An arginine juts from the edge of a largely hydrophobic, helical surface on the target, a PD-(D/E)XK nuclease domain-containing protein from Treponema pedis. Its partner here is a 91-residue minibinder. All structures and binding effects below are computed, not measured.

Target sequence: MPEYLSKKAVGEFFVGRFVEDIESGNVEEFMRRLTAVISGLPYSCADKTNSEMRERDYHIALYLVFTLMGQYTQTEVHSLKGRADCIVETEESVYVFEIKLLEKGSAEEALEQIKERGYGEKYRAKNKSIKLIGVAFDEKKENLGEWKMESA

Starting binder: QKLYDVLKDLGKDFGFDEEDVDEVLEKFERIMESFEENGKGIEEFLEEAAKELPKIKSKDVKFIFQLLIILVLGASNDFKNYLFIILLKKN

In silico complex, binder last:
Amino acid sequence: MPEYLSKKAVGEFFVGRFVEDIESGNVEEFMRRLTAVISGLPYSCADKTNSEMRERDYHIALYLVFTLMGQYTQTEVHSLKGRADCIVETEESVYVFEIKLLEKGSAEEALEQIKERGYGEKYRAKNKSIKLIGVAFDEKKENLGEWKMESA
Amino acid sequence: QKLYDVLKDLGKDFGFDEEDVDEVLEKFERIMESFEENGKGIEEFLEEAAKELPKIKSKDVKFIFQLLIILVLGASNDFKNYLFIILLKKN
């Protein structure tokens, strides 16, 4: 984050809170905060029937959150049709997210797909724990839904 | 310059024009410099942001600008409420 913000801002940086959440292992707070950002988005397309534009807005938001986090820790973001695959490396752990955006599927199915794709394999040599997090999309809320975490 | 790099990569990944990315960066940095130099509170920062929002023609630029304000400043109840009031005044 820009240093001049930390000296003059009244409150805490939103991106900095994401980093604190994940570095402390508080995935529940991380997911709550991520869901809150999505809830507050000033969408570029208000028309719910244009699902591709809504998905694009979700991708941009997730891209910015994780990429800005990358100024303080290592991240990877892959925007794919219907989902985002995100990786955050902390000192002790590597977190591998599959976040469904408009693609159907349960949090459990997302976990299985992470395993099948092998996204965490390149991090095994770093002697860190690997956490897999599958996040379903809740169509009624038009936001992130249930999530499940599994150690690999 | 880290924010510049993030916005340029975003433009490549999502197909924004370089002019749109430059516009977002220029507006955001100008407001941030004013905030730091003048020692002004969060309300004055939000007023400057509200003045720039109507000038942005691109919906994509406007969306990214608003998202940067939320993520960079940290969402506070005062910020969200103030944006709501400004948007109502604009109709």

That arginine, the target's Arg56, forms a salt bridge with binder Asp60, while the binder's first and fourth helices cover the target's Ile60, Tyr63 and Leu64. Each candidate is made from, and compared with, the best design so far, called the template.

Q: True or false: V6I with Q66R changes binding to the target very little.

A: False; predicted binding improves, and this candidate becomes the template. In helix 1, the longer Ile6 keeps valine's contacts with target Thr67 and Leu68 and also reaches Gln71. In helix 4, Arg66 lies against target Pro42, as glutamine did. The binder shifts, bringing its Leu3 and Phe28 onto target Phe14. Broader hydrophobic contact may explain the gain, but neither change can be credited alone.

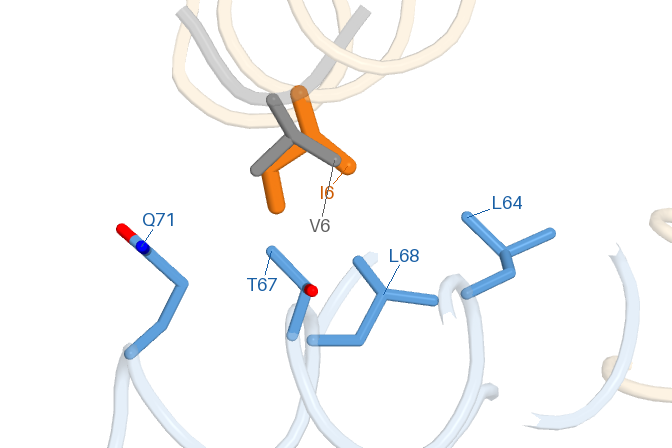
V6I beside target Leu64, Thr67, Leu68 and Gln71, with the old side chain gray, the new one orange and the target's residues blue. Only one of the repeated predictions is pictured each time, with dashes for its possible hydrogen bonds; some don't hold up in repeat predictions, and the text doesn't count them.

Q: Are D13N, L71P and K89L together positive, negative or null for affinity?

A: Strongly negative, most likely; no reliable complex is predicted. In the template, binder Asp13 hydrogen-bonds to target Tyr63, Leu71 rests on target Phe14, Val37 and Leu64, and Lys89 has no lasting contact. Proline is the main suspect, since it could both distort helix 4 and remove hydrophobic bulk.

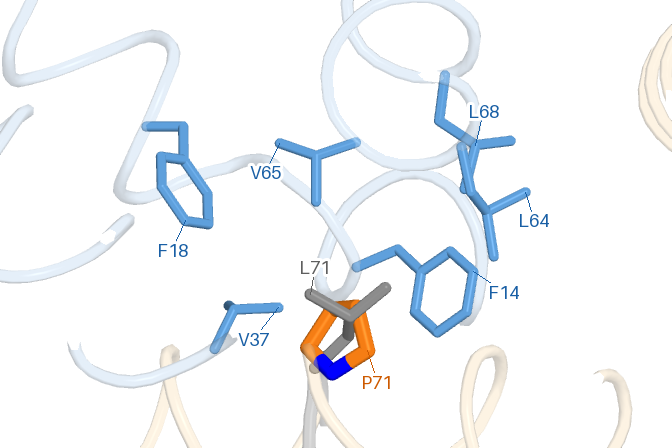
L71P among target Phe14, Phe18, Val37, Leu64, Val65 and Leu68.

Q: Is the interaction likely to be reinforced by E36L and D60Y?

A: No, it is likely badly undermined, with no convincing modelled fit. Binder Glu36, in helix 2, only grazes target Lys7 and Val10. Asp60 supplies the negative charge for target Arg56, and tyrosine cannot make that salt bridge, which may be the greater loss.

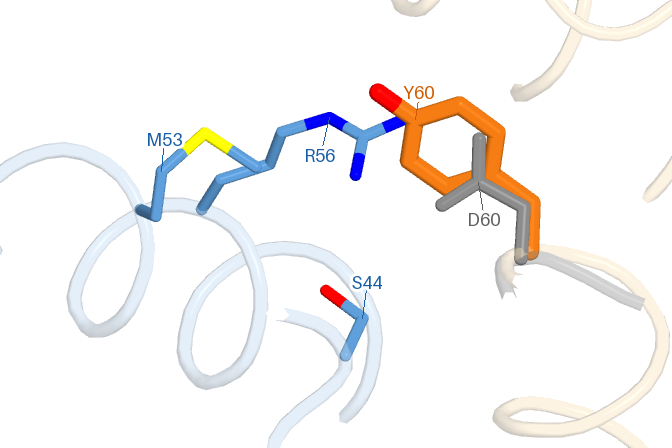
D60Y, overlaid on the template's pose, near target Ser44, Met53 and Arg56.

Q: Is binding preserved in the candidate carrying L67M, G74H and L88T?

A: No, it is predicted to fall sharply, and the binder's placement becomes uncertain. Binder Leu67 sits among target Leu41, Ile60, Ala61 and Leu64, where flexible methionine may fit less snugly than branched leucine. Histidine also adds bulk where binder Gly74 skims target Arg33, while Leu88 has no regular target partner.

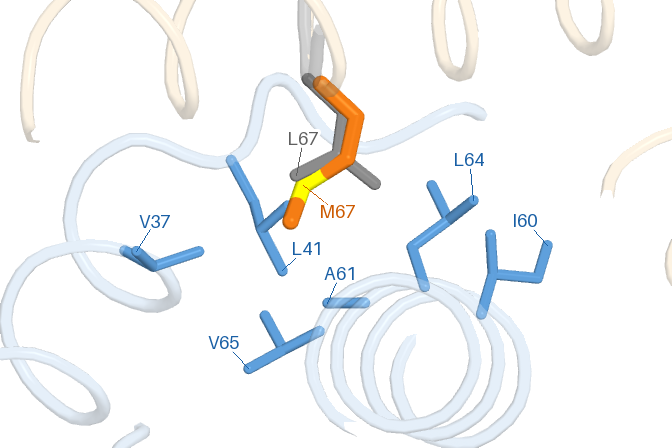
L67M with target Val37, Leu41, Ile60, Ala61, Leu64 and Val65.

Q: Do K59W and F63H leave affinity intact?

A: No, predicted affinity drops steeply, and no dependable pose emerges. In helix 4, binder Lys59 touches target Ser44, and Phe63 covers target Leu41, Pro42, Ser44, Asp57 and Ile60. A smaller, more polar histidine probably suits this mostly nonpolar patch poorly, though tryptophan could also crowd its edge.

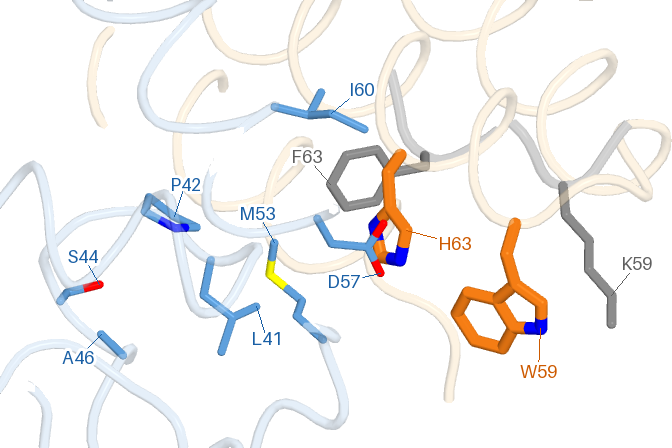
F63H and K59W near target Leu41, Pro42, Ser44, Ala46, Met53, Asp57 and Ile60.

Q: Would you expect E29M and I69T to help the binder engage the target?

A: Yes, they should help, and both enter the template. In helix 2, Glu29 had no stable partner, whereas Met29 meets target Leu5, a plausible hydrophobic gain. Binder position 69 has no steady target contact before or after. The pose also moves, and binder Met32 leaves target Val10, so the cause is not settled.

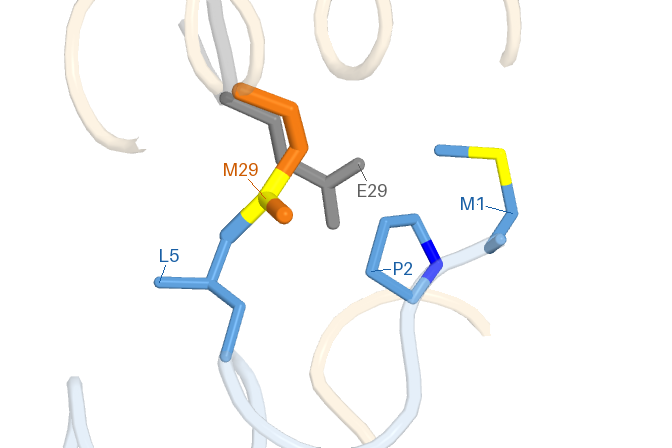
E29M beside target Met1, Pro2 and Leu5.

Q: True or false: F16I with F79A makes little difference to binding.

A: False; computed binding improves, and both changes are carried forward. In the loop after helix 1, Phe16 leaned on target Arg56 and Ile60, which Ile16 merely brushes. Position 79, in helix 5, has no consistent target contact with either side chain. The binder settles differently, but these contacts do not explain the gain.

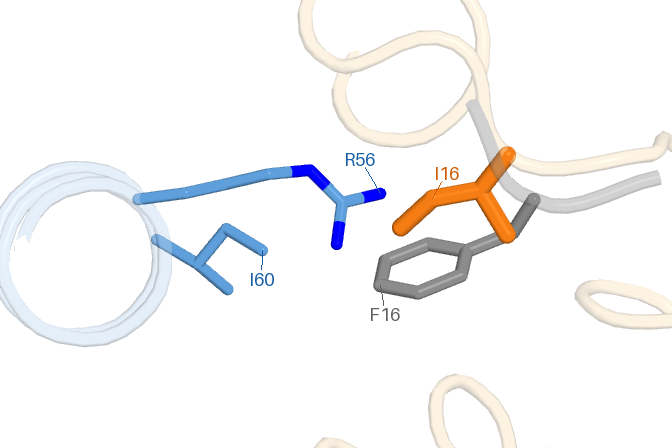
F16I next to target Arg56 and Ile60.

Q: How do F28Y and L67F rate for affinity: positive, negative or null?

A: Most likely negative, by a wide margin. Binder Phe28 lay against target Phe14, a contact that Tyr28 loses. Phe67 keeps target Leu41, Ala61 and Leu64, but gives up Ile60 and reaches Val37 and Val65 as the pose shifts. The ring may be too bulky to seat as leucine does, and tyrosine's hydroxyl may be unwelcome in nonpolar surroundings.

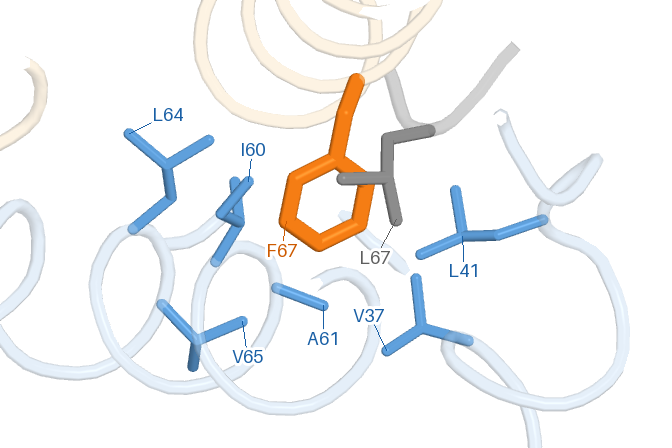
L67F among target Val37, Leu41, Ile60, Ala61, Leu64 and Val65.

Q: Are L10I, M32F and K59D likely to strengthen the interaction?

A: No, they are likely to weaken it greatly. Binder Ile10 touches target Ile60, Tyr63 and Leu64, just as leucine did. Phe32 loses methionine's light touch on target Phe13, and position 59 has no persistent contact as lysine or aspartate. Binder Phe14 also comes off target Tyr63. These modest differences do not identify a culprit.

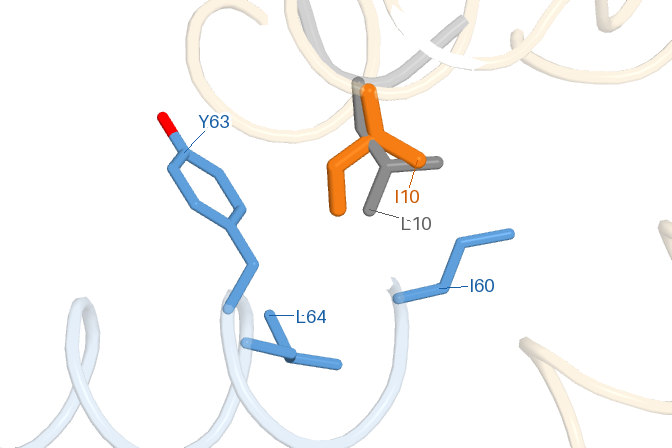
L10I, with the template overlaid on the candidate's pose, beside target Ile60, Tyr63 and Leu64.

Q: Does binding survive F28H, A75L and S76K?

A: No, it is predicted to be much reduced, with no trustworthy bound arrangement. Histidine puts a polar ring where binder Phe28 meets target Phe14. Leucine may crowd the end of helix 4, where Ala75 just reaches target Phe13 and Arg17. Ser76, in the following loop, has no stable target contact to lose.

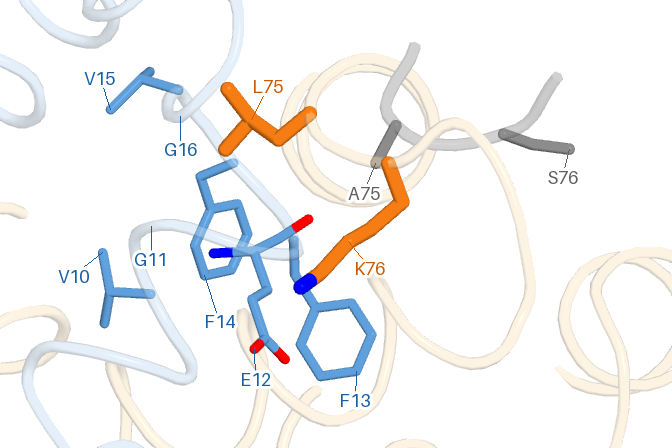
A75L and S76K, overlaid on the template's pose, along the target stretch from Val10 to Gly16.

Q: Is affinity left intact by L10F and L67M?

A: No, computed affinity falls heavily, and the complex cannot be placed reliably. Binder Leu10 and Leu67 both press on target Ile60 and Leu64, from helices 1 and 4. The replacements are still hydrophobic, which suggests that shape matters here too, although L67M has not been tested alone.

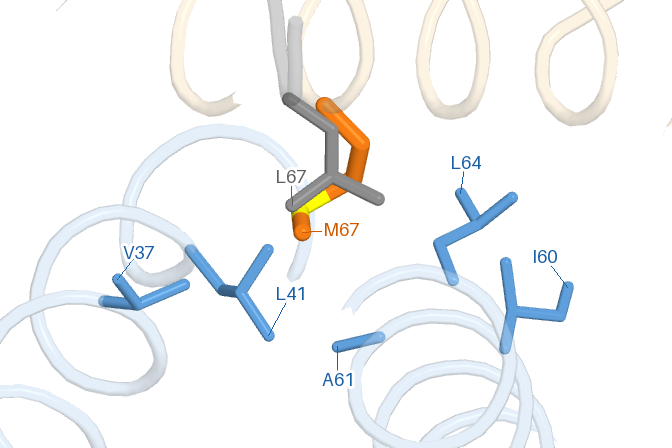
L67M against target Val37, Leu41, Ile60, Ala61 and Leu64.

Q: Should E36R, F63R and I70V help engagement?

A: No, they should hinder it severely; no credible pose is found. Binder Glu36 now touches target Tyr4, Phe63 covers target Leu41, Pro42, Asp57 and Ile60, and Ile70 meets target Val37 and Gly40. Despite the nearby aspartate, arginine probably replaces the nonpolar ring poorly. The charge reversal at 36 and the shorter valine could also contribute.

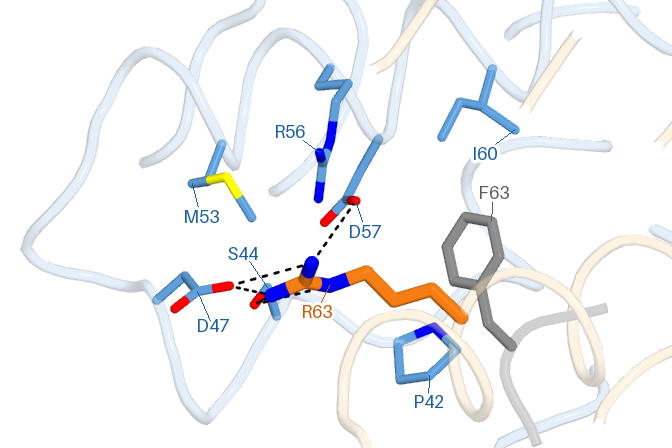
F63R near target Pro42, Ser44, Asp47, Met53, Arg56, Asp57 and Ile60.

Q: True or false: Y4E, F14R and L68E together barely alter binding.

A: False; predicted binding deteriorates greatly, leaving no well-defined complex. Binder Phe14 nestles against target His59, Ile60 and Tyr63 and makes a backbone hydrogen bond to Arg56. Binder Leu68 contacts target Phe14, while Tyr4 only skims target Met1. Putting charges into the first two packed positions is probably costly.

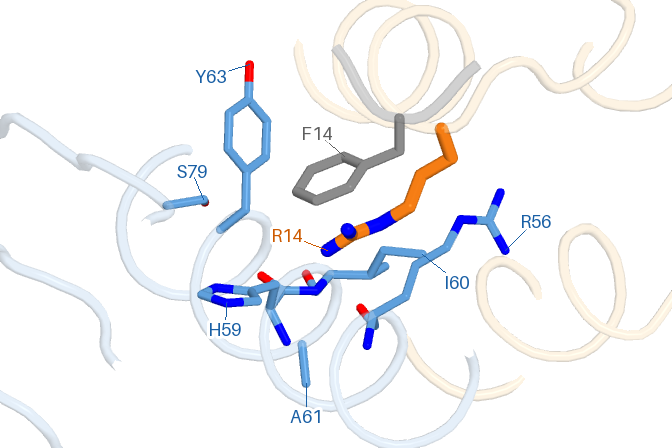
F14R, overlaid on the template's pose, with target Arg56, His59, Ile60, Ala61, Tyr63 and Ser79.

Q: Is G15S with L68H positive, negative or null for affinity?

A: Markedly negative, most likely. Binder Ser15 loses glycine's faint contact with target Arg56, and His68 leaves target Phe14 for target Leu68. In the shifted pose, binder Val72 also meets target Leu68, while binder Phe14 loses target Tyr63. Histidine may disturb the hydrophobic packing, or the loop may need glycine's flexibility.

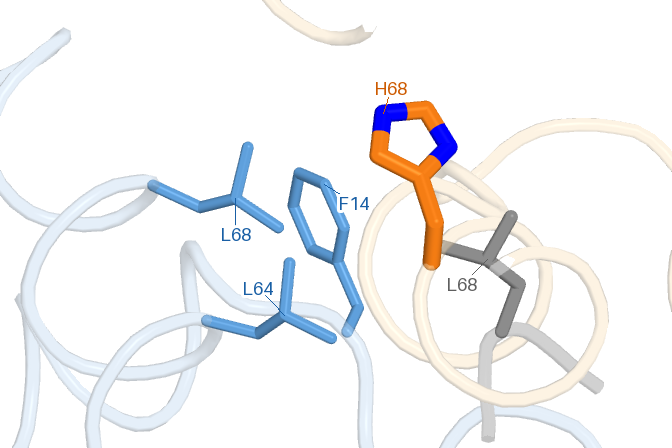
L68H near target Phe14, Leu64 and Leu68.

Q: Is the interaction likely to be reinforced by F14R and L68A?

A: No, it is likely much weakened, with no secure pose. Arginine again replaces the binder ring lying on target His59, Ile60 and Tyr63, bringing positive charge near Arg56. Alanine adds no charge at binder position 68 but is probably too short to cover target Phe14. Either change could be responsible.

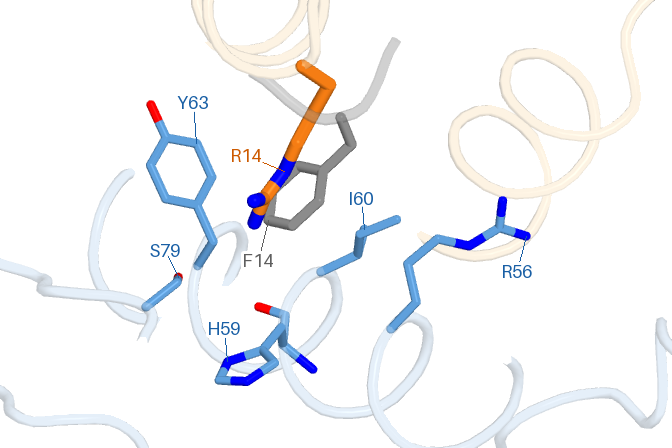
F14R beside target Arg56, His59, Ile60, Tyr63 and Ser79.

Q: Is binding preserved with L10I, D13K and L87K?

A: Preserved and improved, by prediction, so all three are kept. Binder Ile10 retains leucine's contacts with target Ile60, Tyr63 and Leu64. Lys13 still lies against target Tyr63 but lacks aspartate's hydrogen bond, which binder Asp9 now supplies. Position 87 remains without a regular target partner. No single change can claim the gain, but the earlier loss with L10I evidently depended on its companions.

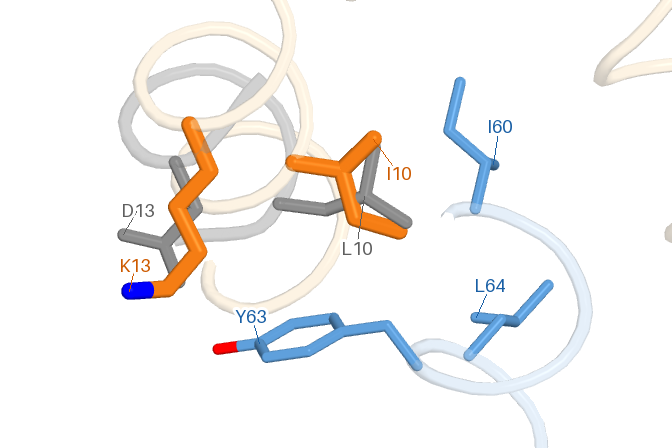
L10I and D13K beside target Ile60, Tyr63 and Leu64.

This candidate is the best overall, with a confidently modelled interface and far better predicted binding than the start. It carries V6I, L10I, D13K, F16I, E29M, Q66R, I69T, F79A and L87K.

Final binder: QKLYDILKDIGKKFGIDEEDVDEVLEKFMRIMESFEENGKGIEEFLEEAAKELPKIKSKDVKFIFRLLTILVLGASNDAKNYLFIIKLKKN

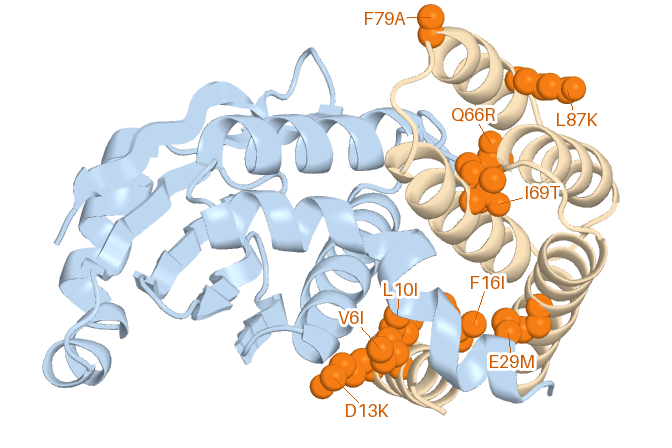
The whole final complex, with the target pale blue, the binder pale orange and side chains that differ from the start as orange spheres.

For this target, the predictions favor closely fitted hydrophobic side chains around its Leu41, Ile60, Tyr63 and Leu64: leucine or isoleucine at binder position 10, phenylalanine at 14 and 63, and leucine at 67 and 71. Binder Phe28 and Leu68 cover target Phe14, while Ile6 and Met29 extend the nonpolar contact. At the rim, the favored designs keep Asp60 facing target Arg56 and an aspartate, at 9 or 13, hydrogen-bonded to target Tyr63.

Because the changes came in groups, the cautions are inferences. The predictions argue against polar or charged residues at binder positions 14, 28, 63 and 68, phenylalanine at 10, methionine or phenylalanine at 67, proline within helix 4, and removing the charge at 60.